The target was a blue (type 1) copper domain-containing protein from Actinomycetota, a member of a family best known for carrying electrons. The chain studied may be only one domain of the full protein.

Target sequence: MGSMKGDVMGKLASEADADRTIKVVMLDELAFDPAELEVAEGDVVIFEVVNEGKARHEFILGDENYQDMHEGDMADGGHGAEMDNGLSLGPGESGSLSWGFDEAGEVLYECHEPGHYEGGMVGAIDVG

The binder was a 90-residue helical minibinder.

Starting binder sequence: SDEEIIRRIVRETIREFKKKYPDDFSYSIPGVIVEVRYRFFREEGLPLSKLGPVPISELPEEERRLYRRVMRKYNKPIKKLFREILKEFQ

Modelled complex:
């Protein structure tokens, strides 16, 4: 069962160390813009995230197993408002997250508001 | 074709939600997307143990993997066609 562990695939980093800034828009059609990104292993990225919708949306980083476990936690009444690996933004709100990508592979960004995960509110980062 | 099916479902679903929520349709957009995906996956015959819109955390692991695989295939086409068709209702 070792393959069942979730992994956030990185860690919080200082904005001073950032290699890139990427803007991500969250939309009520349950989409991120952009929905696909490429970064290099070792990059520090500032994500500037804006919710242009009328619903609350989340920007949660992690591999597929992490996202499935987190969705389960949210369904059981869990609350992720103060997570190191993500943002939860109300309508029109903006936030930033500086993240260091330590490991090559796929890292997803997803919204876990009720129904939105099922609606396919998913983006992918290829860390190479 | 899958595109023709998606277009039909999107139009039908938007019309239904606009009829049900005529003054507040803009707040319904996330719900419309969820319903479109559910209706499309149902027409594709996805073998899920639960019928209806349910959290995917409640599906058995095999069904969750299938759901994610189908999501990866159709997520972009559904969202693209939804955005195109929504303009018809502005």
């Amino acid at each position: 069962m070792g393959s069942m562990k979730g992994d956030v695939m990185g860690k919080l980093a200082s904005e001073a160390d950032a290699d890139r800034t990427i803007k991500v828009v969250m939309l009520d059609e349950l989409a991120f813009d952009p929905a696909e990104l490429e970064v290099a292993e070792g990059d520090v990225v500032i994500f500037e995230v804006v919710n242009e919708g009328k619903a609350r949306h989340e920007f949660i980083l992690g591999d597929e197993n992490y996202q499935d476990m987190h969705e389960g936690d949210m369904a059981d009444g869990g609350h992720g408002a103060e997570m190191d690996n993500g943002l939860s933004l109300g309508p029109g709100e903006s936030g930033s997250l500086s993240w260091g990508f330590d490991e090559a592979g796929e890292v997803l960004y997803e919204c876990h508001e009720p129904g939105h995960y099922e609606g396919g509110m998913v983006g992918a980062i290829d860390v190479g | 074709s899958d595109e023709e099916i998606i277009r039909r479902i999107v139009r039908e679903t938007i019309r239904e939600f606009k009829k049900k929520y005529p003054d507040d349709f803009s707040y319904s957009i996330p719900g419309v997307i969820v319903e479109v995906r559910y209706r499309f996956f149902r027409e594709e015959g996805l073998p899920l143990s639960k019928l209806g819109p349910v959290p995917i955390s409640e599906l058995p692991e095999e069904e969750r993997r299938l759901y994610r695989r189908v999501m990866r295939k159709y997520n972009k086409p559904i969202k693209k066609l939804f955005r195109e068709i929504l303009k018809e209702f502005q």

The target's site was strongly acidic. Glu64, Asp68, Glu71 and Asp76 lay in helices, Glu36, Glu106 and Glu110 in strands, and Asp28 and Glu29 in a loop. Between these charges were Leu30, Ala31, Val122, Tyr117 and the small Gly119 and Gly120, with Lys54 at one edge.

The binder met this surface with its second and third helices and the loop joining them. On helix 2, Ser26 and Tyr27 met target Lys54, while Ile29, Pro30 and Ile33 covered Asp28, Glu29 and Leu30. On helix 3, Arg68, Arg72, Lys76 and Arg83 paired with target acids, and Asn75 and Lys79 hydrogen-bonded to the target's backbone.

The structures were modelled, and each effect on binding was likewise a computational call, taken from how a structure prediction model scored the interface; nothing was measured.

### Variant 1: Tyr67 to Phe

The first mutation was Tyr67 to Phe on binder helix 3. Tyr67 lay against target Glu118 and hydrogen-bonded to its backbone. Following Tyr67 to Phe, the binder–target complex was predicted to show improved binding, and the mutation was carried forward. Phe67 gave up the hydrogen bond but lay against both Tyr117 and Glu118 of the target. The likely reason was that a purely aromatic ring suited the neighboring target tyrosine.

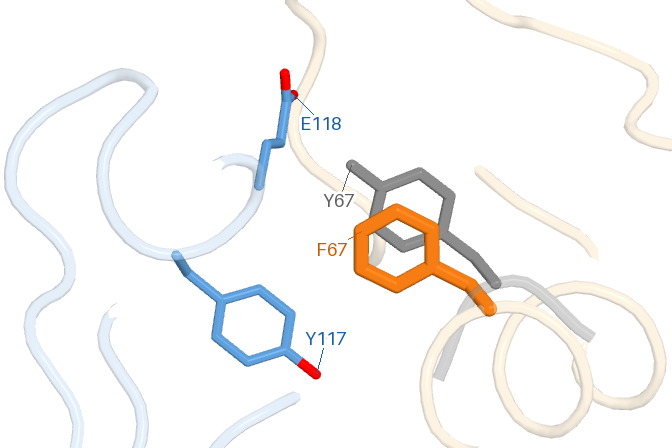
Tyr67 to Phe, with the old side chain in gray, the new one in orange and target residues Tyr117 and Glu118 in blue. Dashes in these pictures mark polar contacts in a single prediction; the text follows the consensus of the predictions, so the two can differ.

### Variant 2: positions 34, 37 and 79

Three mutations were combined: Val34 to Leu, Arg37 to Tyr and Lys79 to Trp. Val34 made only marginal contact with the target. Arg37 formed a salt bridge with target Glu118 and hydrogen-bonded to its backbone. Lys79 covered Glu29 and Leu30 and hydrogen-bonded to the backbone of Leu30, Gly119 and Gly120. Judged against the best design so far, the trio was predicted to confer greatly diminished binding to the target, and it was dropped. Leu34 rested on Glu118, Tyr37 on Gly119, and Trp79 on Leu27, Glu29, Ala31 and Asp33. Binder Arg72 also lost its salt bridge with Glu64. Trp79 probably could not replace the charge and hydrogen bonds of lysine, though the three effects were not separated.

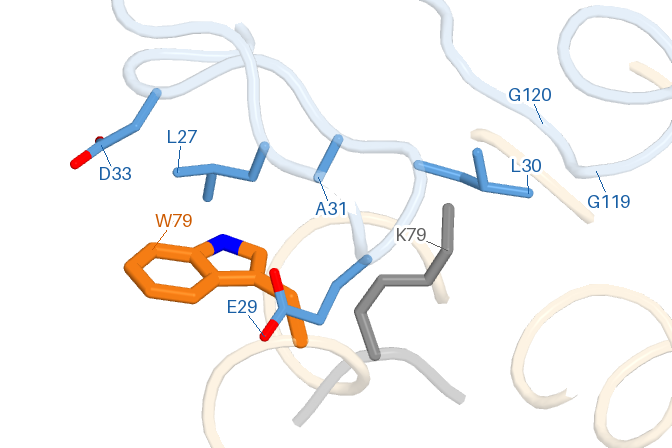
Lys79 to Trp, with target residues including Glu29, Leu30, Ala31, Gly119 and Gly120.

### Variant 3: positions 30, 57, 68 and 71

This variant joined Pro30 to Glu, Ser57 to Thr, Arg68 to Phe and Met71 to Asn. Pro30 had covered target Asp28 and Leu30, Ser57 had touched Glu71, and Met71 had lain on Gly120. Arg68 had contacted Glu64 and Tyr117, hydrogen-bonded to Tyr117, and formed salt bridges with Asp68 and Glu110. Following these four mutations, predicted binding to the target was strongly reduced, so none was kept. The model did not place the new interface reliably, and no new contacts could be read. One plausible contributor was Phe68, which carried no charge to pair with the target's acids.

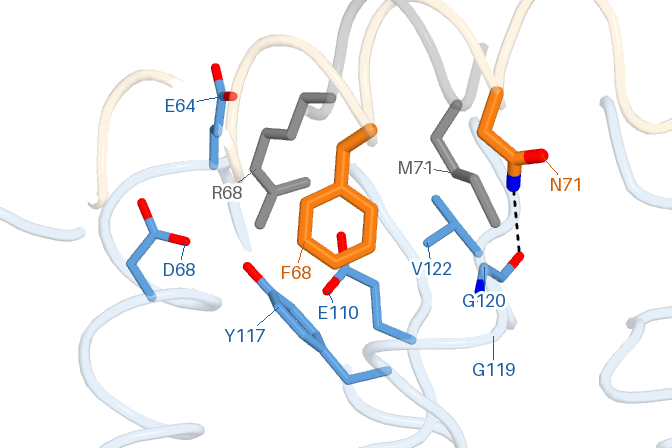
Arg68 to Phe and Met71 to Asn, with target residues including Glu64, Asp68, Glu110, Tyr117 and Gly120.

### Variant 4: positions 26, 27, 29 and 33

Four helix 2 mutations were made: Ser26 to Arg, Tyr27 to Asp, Ile29 to Tyr and Ile33 to Arg. Ser26 had hydrogen-bonded to target Lys54, and Tyr27 had lain against the same lysine. Ile29 had covered Asp28 and Glu29, and Ile33 had covered Glu29, Leu30 and Gly119. Following the four mutations, the binder–target complex was predicted to show severely impaired binding, and the best design so far stood. No trustworthy placement emerged for the new side chains. Arg33 may have been a poor substitute for isoleucine beside nonpolar Leu30, but the four changes could not be told apart.

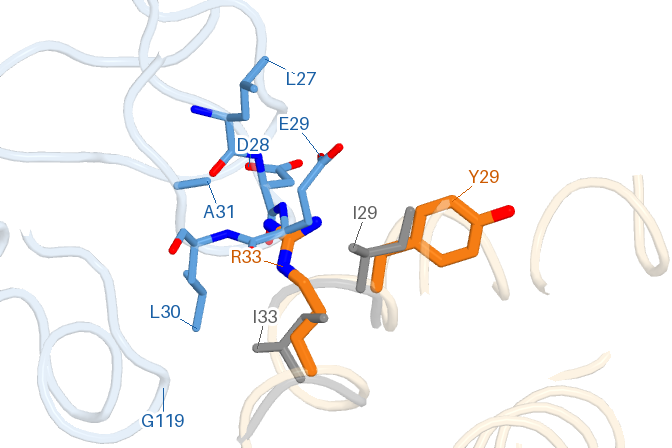
Ile33 to Arg and Ile29 to Tyr, laid onto the earlier design's pose, with target residues including Asp28, Glu29, Leu30 and Gly119.

### Variant 5: Arg68 to Tyr

Arg68 was changed alone, to Tyr. In the best design so far it paired with target Asp68 and Glu110, hydrogen-bonded to Tyr117, and lay against Glu64 and Tyr117. Judged against that design, Arg68 to Tyr was predicted to confer greatly diminished binding to the target, and arginine was retained. Tyr68 kept only the contact with Tyr117. Elsewhere, binder Ile33, Ile56 and Ser57 lost their contacts with Gly119, Tyr117 and Glu71, respectively. With a single mutation, the loss could be traced to this position, most likely because tyrosine has no positive charge to offer the acids.

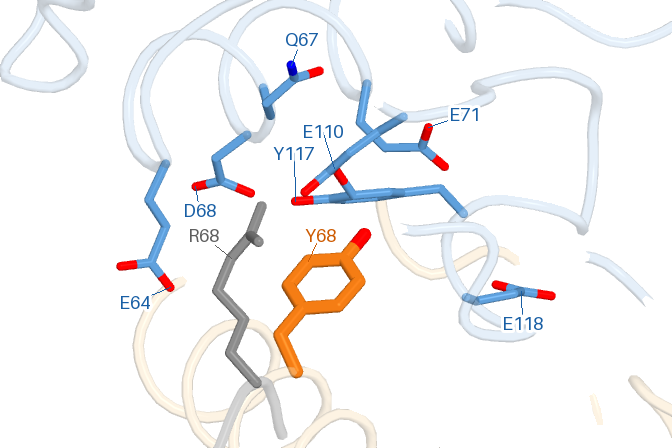
Arg68 to Tyr, with target residues including Glu64, Asp68, Glu110 and Tyr117.

### Variant 6: positions 29, 57 and 67

Ile29 to Asn, Ser57 to Lys and Phe67 to Thr were tried together. Ile29 had covered target Asp28 and Glu29, Ser57 had touched Glu71, and Phe67 had lain against Tyr117 and Glu118. Following these mutations, predicted binding to the target was sharply reduced, and all three were discarded. The new contacts could not be assigned with confidence. Thr67, smaller and not aromatic, probably covered Tyr117 less well than phenylalanine, but its share of the loss was unknown.

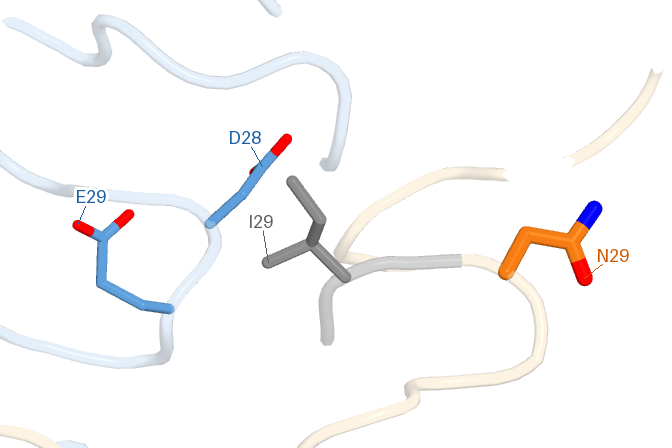
Ile29 to Asn, laid onto the earlier design's pose, with target residues Asp28 and Glu29.

### Variant 7: positions 30, 57 and 71

Pro30 to Lys, Ser57 to Thr and Met71 to Glu were combined. Pro30 had rested on target Asp28 and Leu30, Ser57 on Glu71, and Met71 on Gly120. Following the three mutations, the binder–target complex was predicted to show severely impaired binding, and the best design so far was unchanged. The modelled interface was again too uncertain to yield contacts. Glu71 on the binder put a negative charge where a nonpolar side chain had been, a plausible but unisolated cause on so acidic a target.

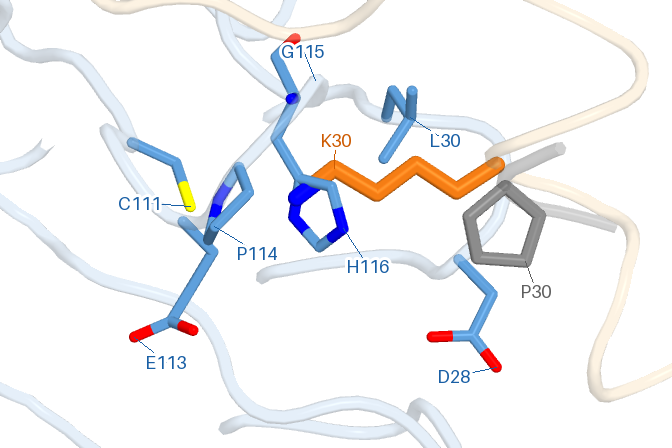
Pro30 to Lys, laid onto the earlier design's pose, with target residues including Asp28, Leu30 and Gly115.

### Variant 8: positions 15, 33 and 37

The mutations were Arg15 to Glu, Ile33 to Met and Arg37 to Met. Arg15, on helix 1, had no steady contact with the target. Ile33 covered target Glu29, Leu30 and Gly119, while Arg37 formed a salt bridge with Glu118 and hydrogen-bonded to its backbone. Judged against the best design so far, the trio was predicted to confer improved binding to the target, and all three were carried forward. Met33 stayed on Glu29 and Leu30, and Met37 lay on Gly119. Binder Val34 now rested on Gly115, and Lys79 reached Ala31. Methionine's flexible, nonpolar chain may have suited this stretch, but the contacts did not explain why losing Arg37's salt bridge cost so little.

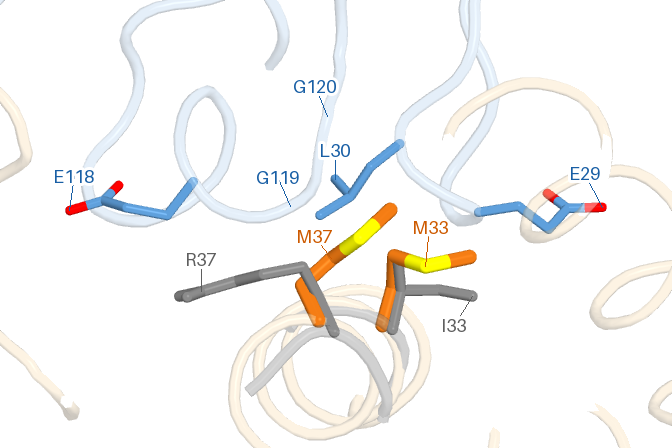
Ile33 to Met and Arg37 to Met, with target residues including Glu29, Leu30, Glu118 and Gly119.

### Variant 9: positions 29, 30, 61 and 68

Ile29 to Leu, Pro30 to Arg, Glu61 to Tyr and Arg68 to Glu were introduced. Ile29 and Pro30 covered target Asp28, with Glu29 and Leu30 beside it, and Glu61 grazed Met4. Arg68 now paired with Glu64, Asp68 and Glu110 and hydrogen-bonded to Tyr117. Following the four mutations, predicted binding to the target was drastically reduced, and none was kept. No dependable contacts were modelled. Glu68 reversed the charge facing three target acids, so repulsion was a likely contributor.

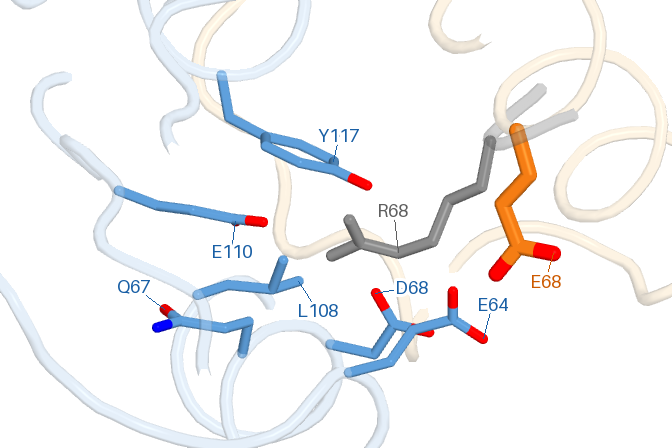
Arg68 to Glu, laid onto the earlier design's pose, with target residues including Glu64, Asp68, Glu110 and Tyr117.

### Variant 10: positions 27, 67, 68 and 83

This variant carried Tyr27 to His, Phe67 to Trp, Arg68 to Glu and Arg83 to Trp. Tyr27 lay on target Lys54, Phe67 on Tyr117 and Glu118, and Arg83 paired with Glu29. Arg68 held its salt bridges with Glu64, Asp68 and Glu110. Following these mutations, the binder–target complex was predicted to show severely impaired binding, and the previous side chains remained. His27 still covered Lys54, but Trp67 kept only Glu118 and Trp83 hardly reached Glu29. Glu68 retained a hydrogen bond to Tyr117 yet sat near Glu64 and Asp68, where like charges would be expected to repel.

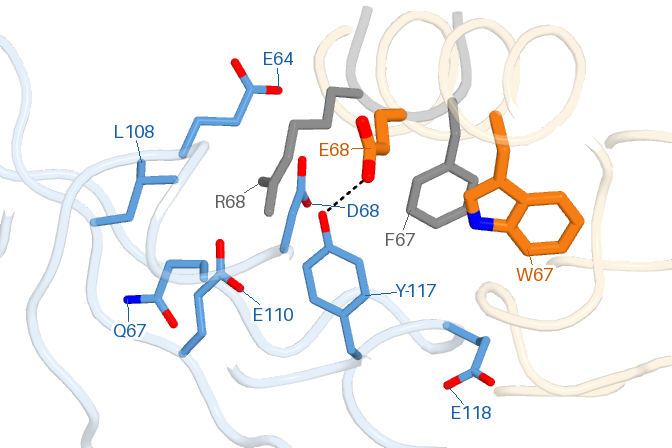
Arg68 to Glu and Phe67 to Trp, with target residues including Glu64, Asp68, Glu110, Tyr117 and Glu118.

### Variant 11: Glu58 to Lys

Glu58, in the loop before helix 3, was changed alone to Lys. The glutamate had no steady contact with the target. Judged against the best design so far, Glu58 to Lys was predicted to confer essentially no change in binding to the target, and it was not carried forward. Lys58 did form a salt bridge with target Asp76. The charges matched, but this one added pair apparently contributed little by itself.

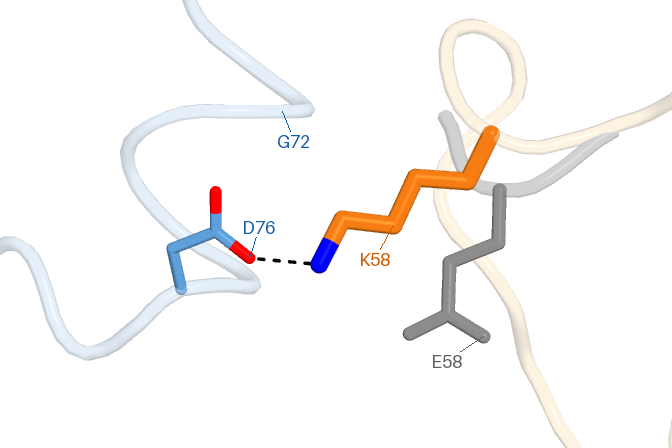
Glu58 to Lys, with target residues Gly72 and Asp76.

### Variant 12: positions 33, 56, 61 and 68

Met33 to Tyr, Ile56 to Thr, Glu61 to Leu and Arg68 to Val were combined. Met33 covered target Glu29 and Leu30, Ile56 lay against Tyr117 and Glu118, and Glu61 barely met Met4. Arg68 held its salt bridges with Glu64, Asp68 and Glu110. Following the four mutations, predicted binding to the target was greatly reduced, and the set was rejected. The new side chains had no reliable placement. Val68 could neither pair with the acids nor hydrogen-bond through its side chain, which probably contributed.

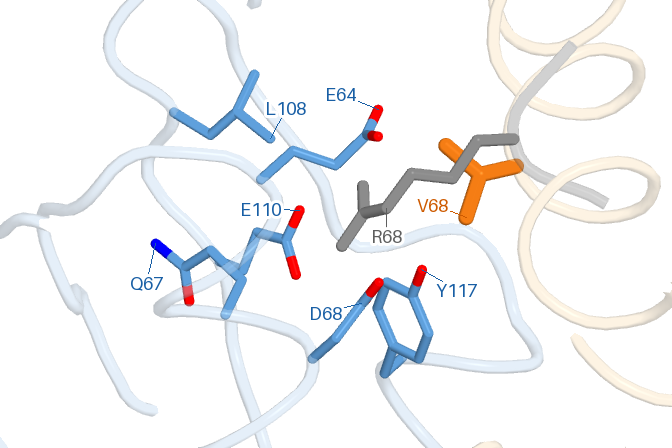
Arg68 to Val, laid onto the earlier design's pose, with target residues including Glu64, Asp68, Glu110 and Tyr117.

### Variant 13: Phe41 to Leu

Phe41, on helix 2, was changed alone to Leu. It had no steady contact with the target. Following Phe41 to Leu, the binder–target complex was predicted to show essentially unchanged binding, and phenylalanine was kept. Leu41 did not touch the target either. One nonpolar side chain had replaced another away from the interface, which fitted the flat result.

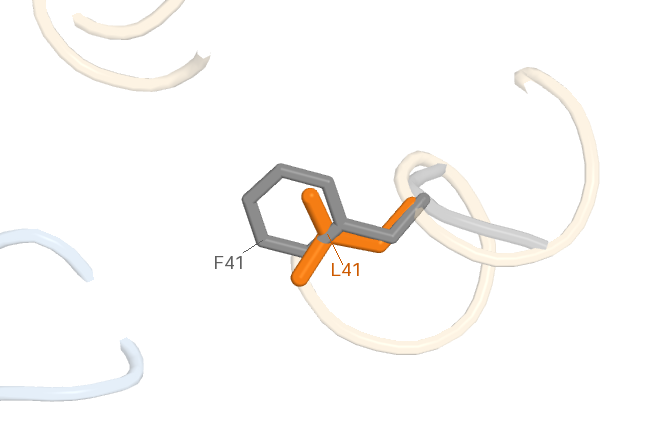
Phe41 to Leu, with no target residue close enough to be drawn.

### Variant 14: positions 56, 58, 77 and 81

Ile56 to Val, Glu58 to Lys, Pro77 to Leu and Leu81 to Tyr were made together. Ile56 lay against target Tyr117 and Glu118; the other three had no steady target contact. Judged against the best design so far, the set was predicted to confer improved binding to the target, and all four mutations were carried forward. Val56 lay on Glu118 and hydrogen-bonded to it through its own backbone, while Lys58 paired with Asp76. Leu77 and Tyr81 stayed clear of the target. Binder Tyr38 gained a hydrogen bond to Glu118 and Met71 reached Tyr117, though Arg68 lost its salt bridge with Asp68. Since Lys58 alone had changed little, the gain probably needed the other mutations, but which ones was unresolved.

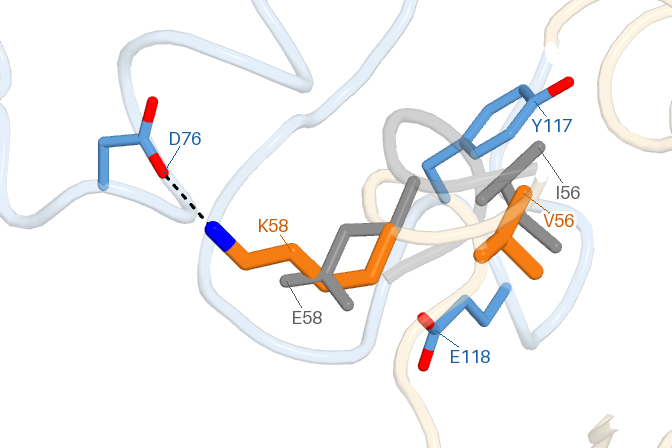
Ile56 to Val and Glu58 to Lys, with target residues Asp76, Tyr117 and Glu118.

### Variant 15: positions 30, 34, 64 and 83

The mutations were Pro30 to Leu, Val34 to Ile, Arg64 to Tyr and Arg83 to Lys. Pro30 covered target Asp28 and Leu30, Val34 lay on Gly115, Arg64 paired with Asp68, and Arg83 scarcely met Glu29. Following them, predicted binding to the target was heavily reduced, and the best design so far was retained. No new contact was modelled with confidence. Tyr64 lacked the charge that had paired with Asp68, one possible cause among four.

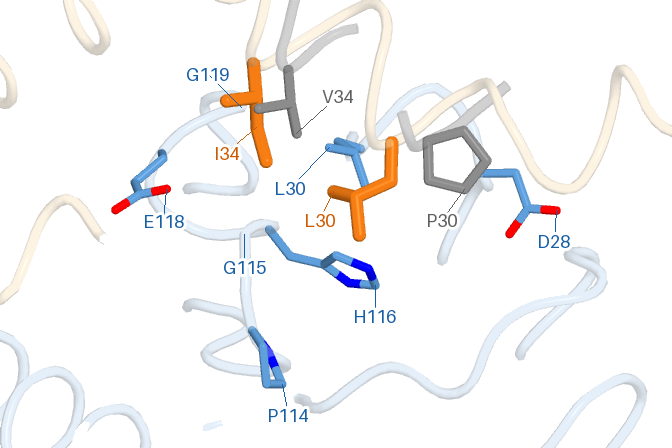
Pro30 to Leu and Val34 to Ile, laid onto the earlier design's pose, with target residues including Asp28, Leu30, Gly115 and Gly119.

### Variant 16: positions 27, 29, 64 and 76

Tyr27 to Asn, Ile29 to Met, Arg64 to Leu and Lys76 to Ile were tested together. Tyr27 lay on target Lys54, Ile29 on Asp28 and Glu29, Arg64 paired with Asp68, and Lys76 just met Glu36. Following the mutations, the binder–target complex was predicted to show severely impaired binding, and all four were set aside. Met29 kept both of isoleucine's contacts, but Asn27 hardly touched Lys54 and Leu64 hardly touched Asp68. Ile76 lay against Glu36. Arg68 regained Asp68 and Arg72 regained Glu64, without rescuing the prediction. Nonpolar side chains at 64 and 76 could not neutralize the facing acids, a likely part of the loss.

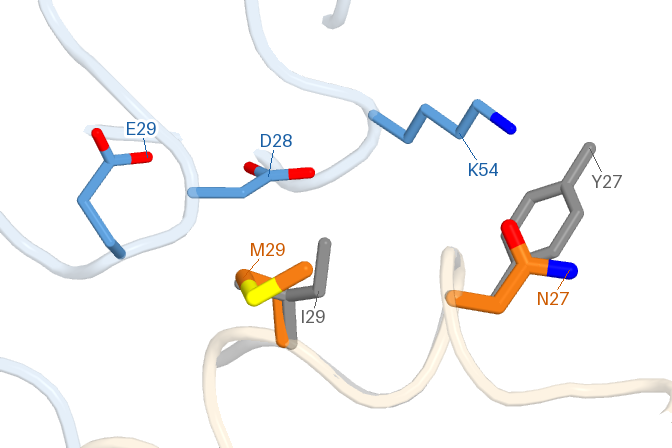
Ile29 to Met and Tyr27 to Asn, with target residues Asp28, Glu29 and Lys54.

### Variant 17: positions 56, 64 and 75

Val56 to Ile, Arg64 to Tyr and Asn75 to Gln were combined. Val56 lay on target Glu118 and hydrogen-bonded to it through its backbone, Arg64 paired with Asp68, and Asn75 hydrogen-bonded to the backbone of Gly120. Judged against the best design so far, the trio was predicted to confer greatly diminished binding to the target, and it was not adopted. Ile56 kept the backbone hydrogen bond and regained Tyr117. Tyr64 hydrogen-bonded to Asp68 and lay against Tyr117, but Gln75 only grazed Gly120 and Val122. The longer Gln75 losing asparagine's hydrogen bond was a plausible cause, though not an isolated one.

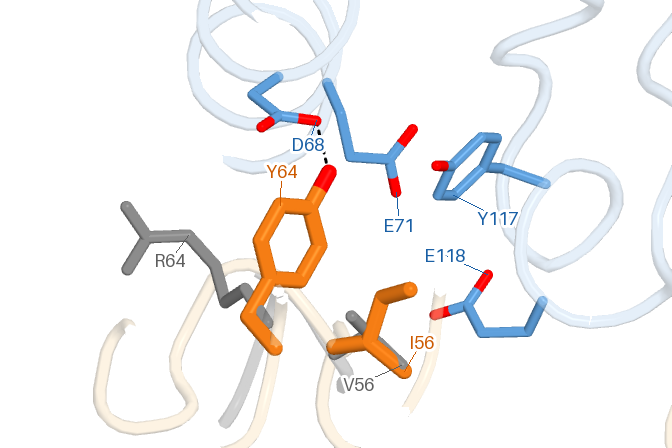
Val56 to Ile and Arg64 to Tyr, with target residues Asp68, Glu71, Tyr117 and Glu118.

### The best design overall

The best design overall was variant 14, which also carried the mutations kept from variants 1 and 8. Its predicted binding was far better than that of the starting design.

Final binder sequence: SDEEIIRRIVRETIEEFKKKYPDDFSYSIPGVMVEVMYRFFREEGLPLSKLGPVPVSKLPEEERRLFRRVMRKYNKLIKKYFREILKEFQ

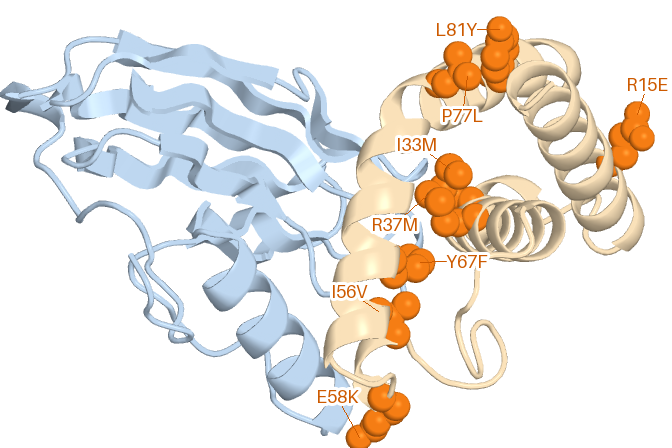
The whole final complex, with the target in pale blue, the binder in pale orange and the side chains that differ from the start as orange spheres.

### What this target wants from a binder

The predictions favored a positively charged helix 3 against the target's acids. Arg68 was the clearest case: tyrosine alone caused a large predicted loss, and phenylalanine, valine and glutamate all appeared in variants that fared far worse. Arg64 probably mattered too, since both tyrosine and leucine there accompanied large losses, but always with other mutations. Lys79 and Asn75 appeared worth keeping for their hydrogen bonds to the target's backbone, with the same doubt.

At position 67, facing Tyr117 and Glu118, phenylalanine was favored over tyrosine in a direct comparison; threonine and tryptophan appeared only in losing combinations. Methionine at 33 and 37 and valine at 56 belonged to improved sets, so nonpolar side chains looked suitable there, without proof that each one helped. Lys58 was harmless alone and compatible with a better design.

The predictions advised against placing acidic or uncharged side chains at 68, and cautioned against altering several contact residues at once. Such combinations often fared far worse and left the responsible mutation unknown.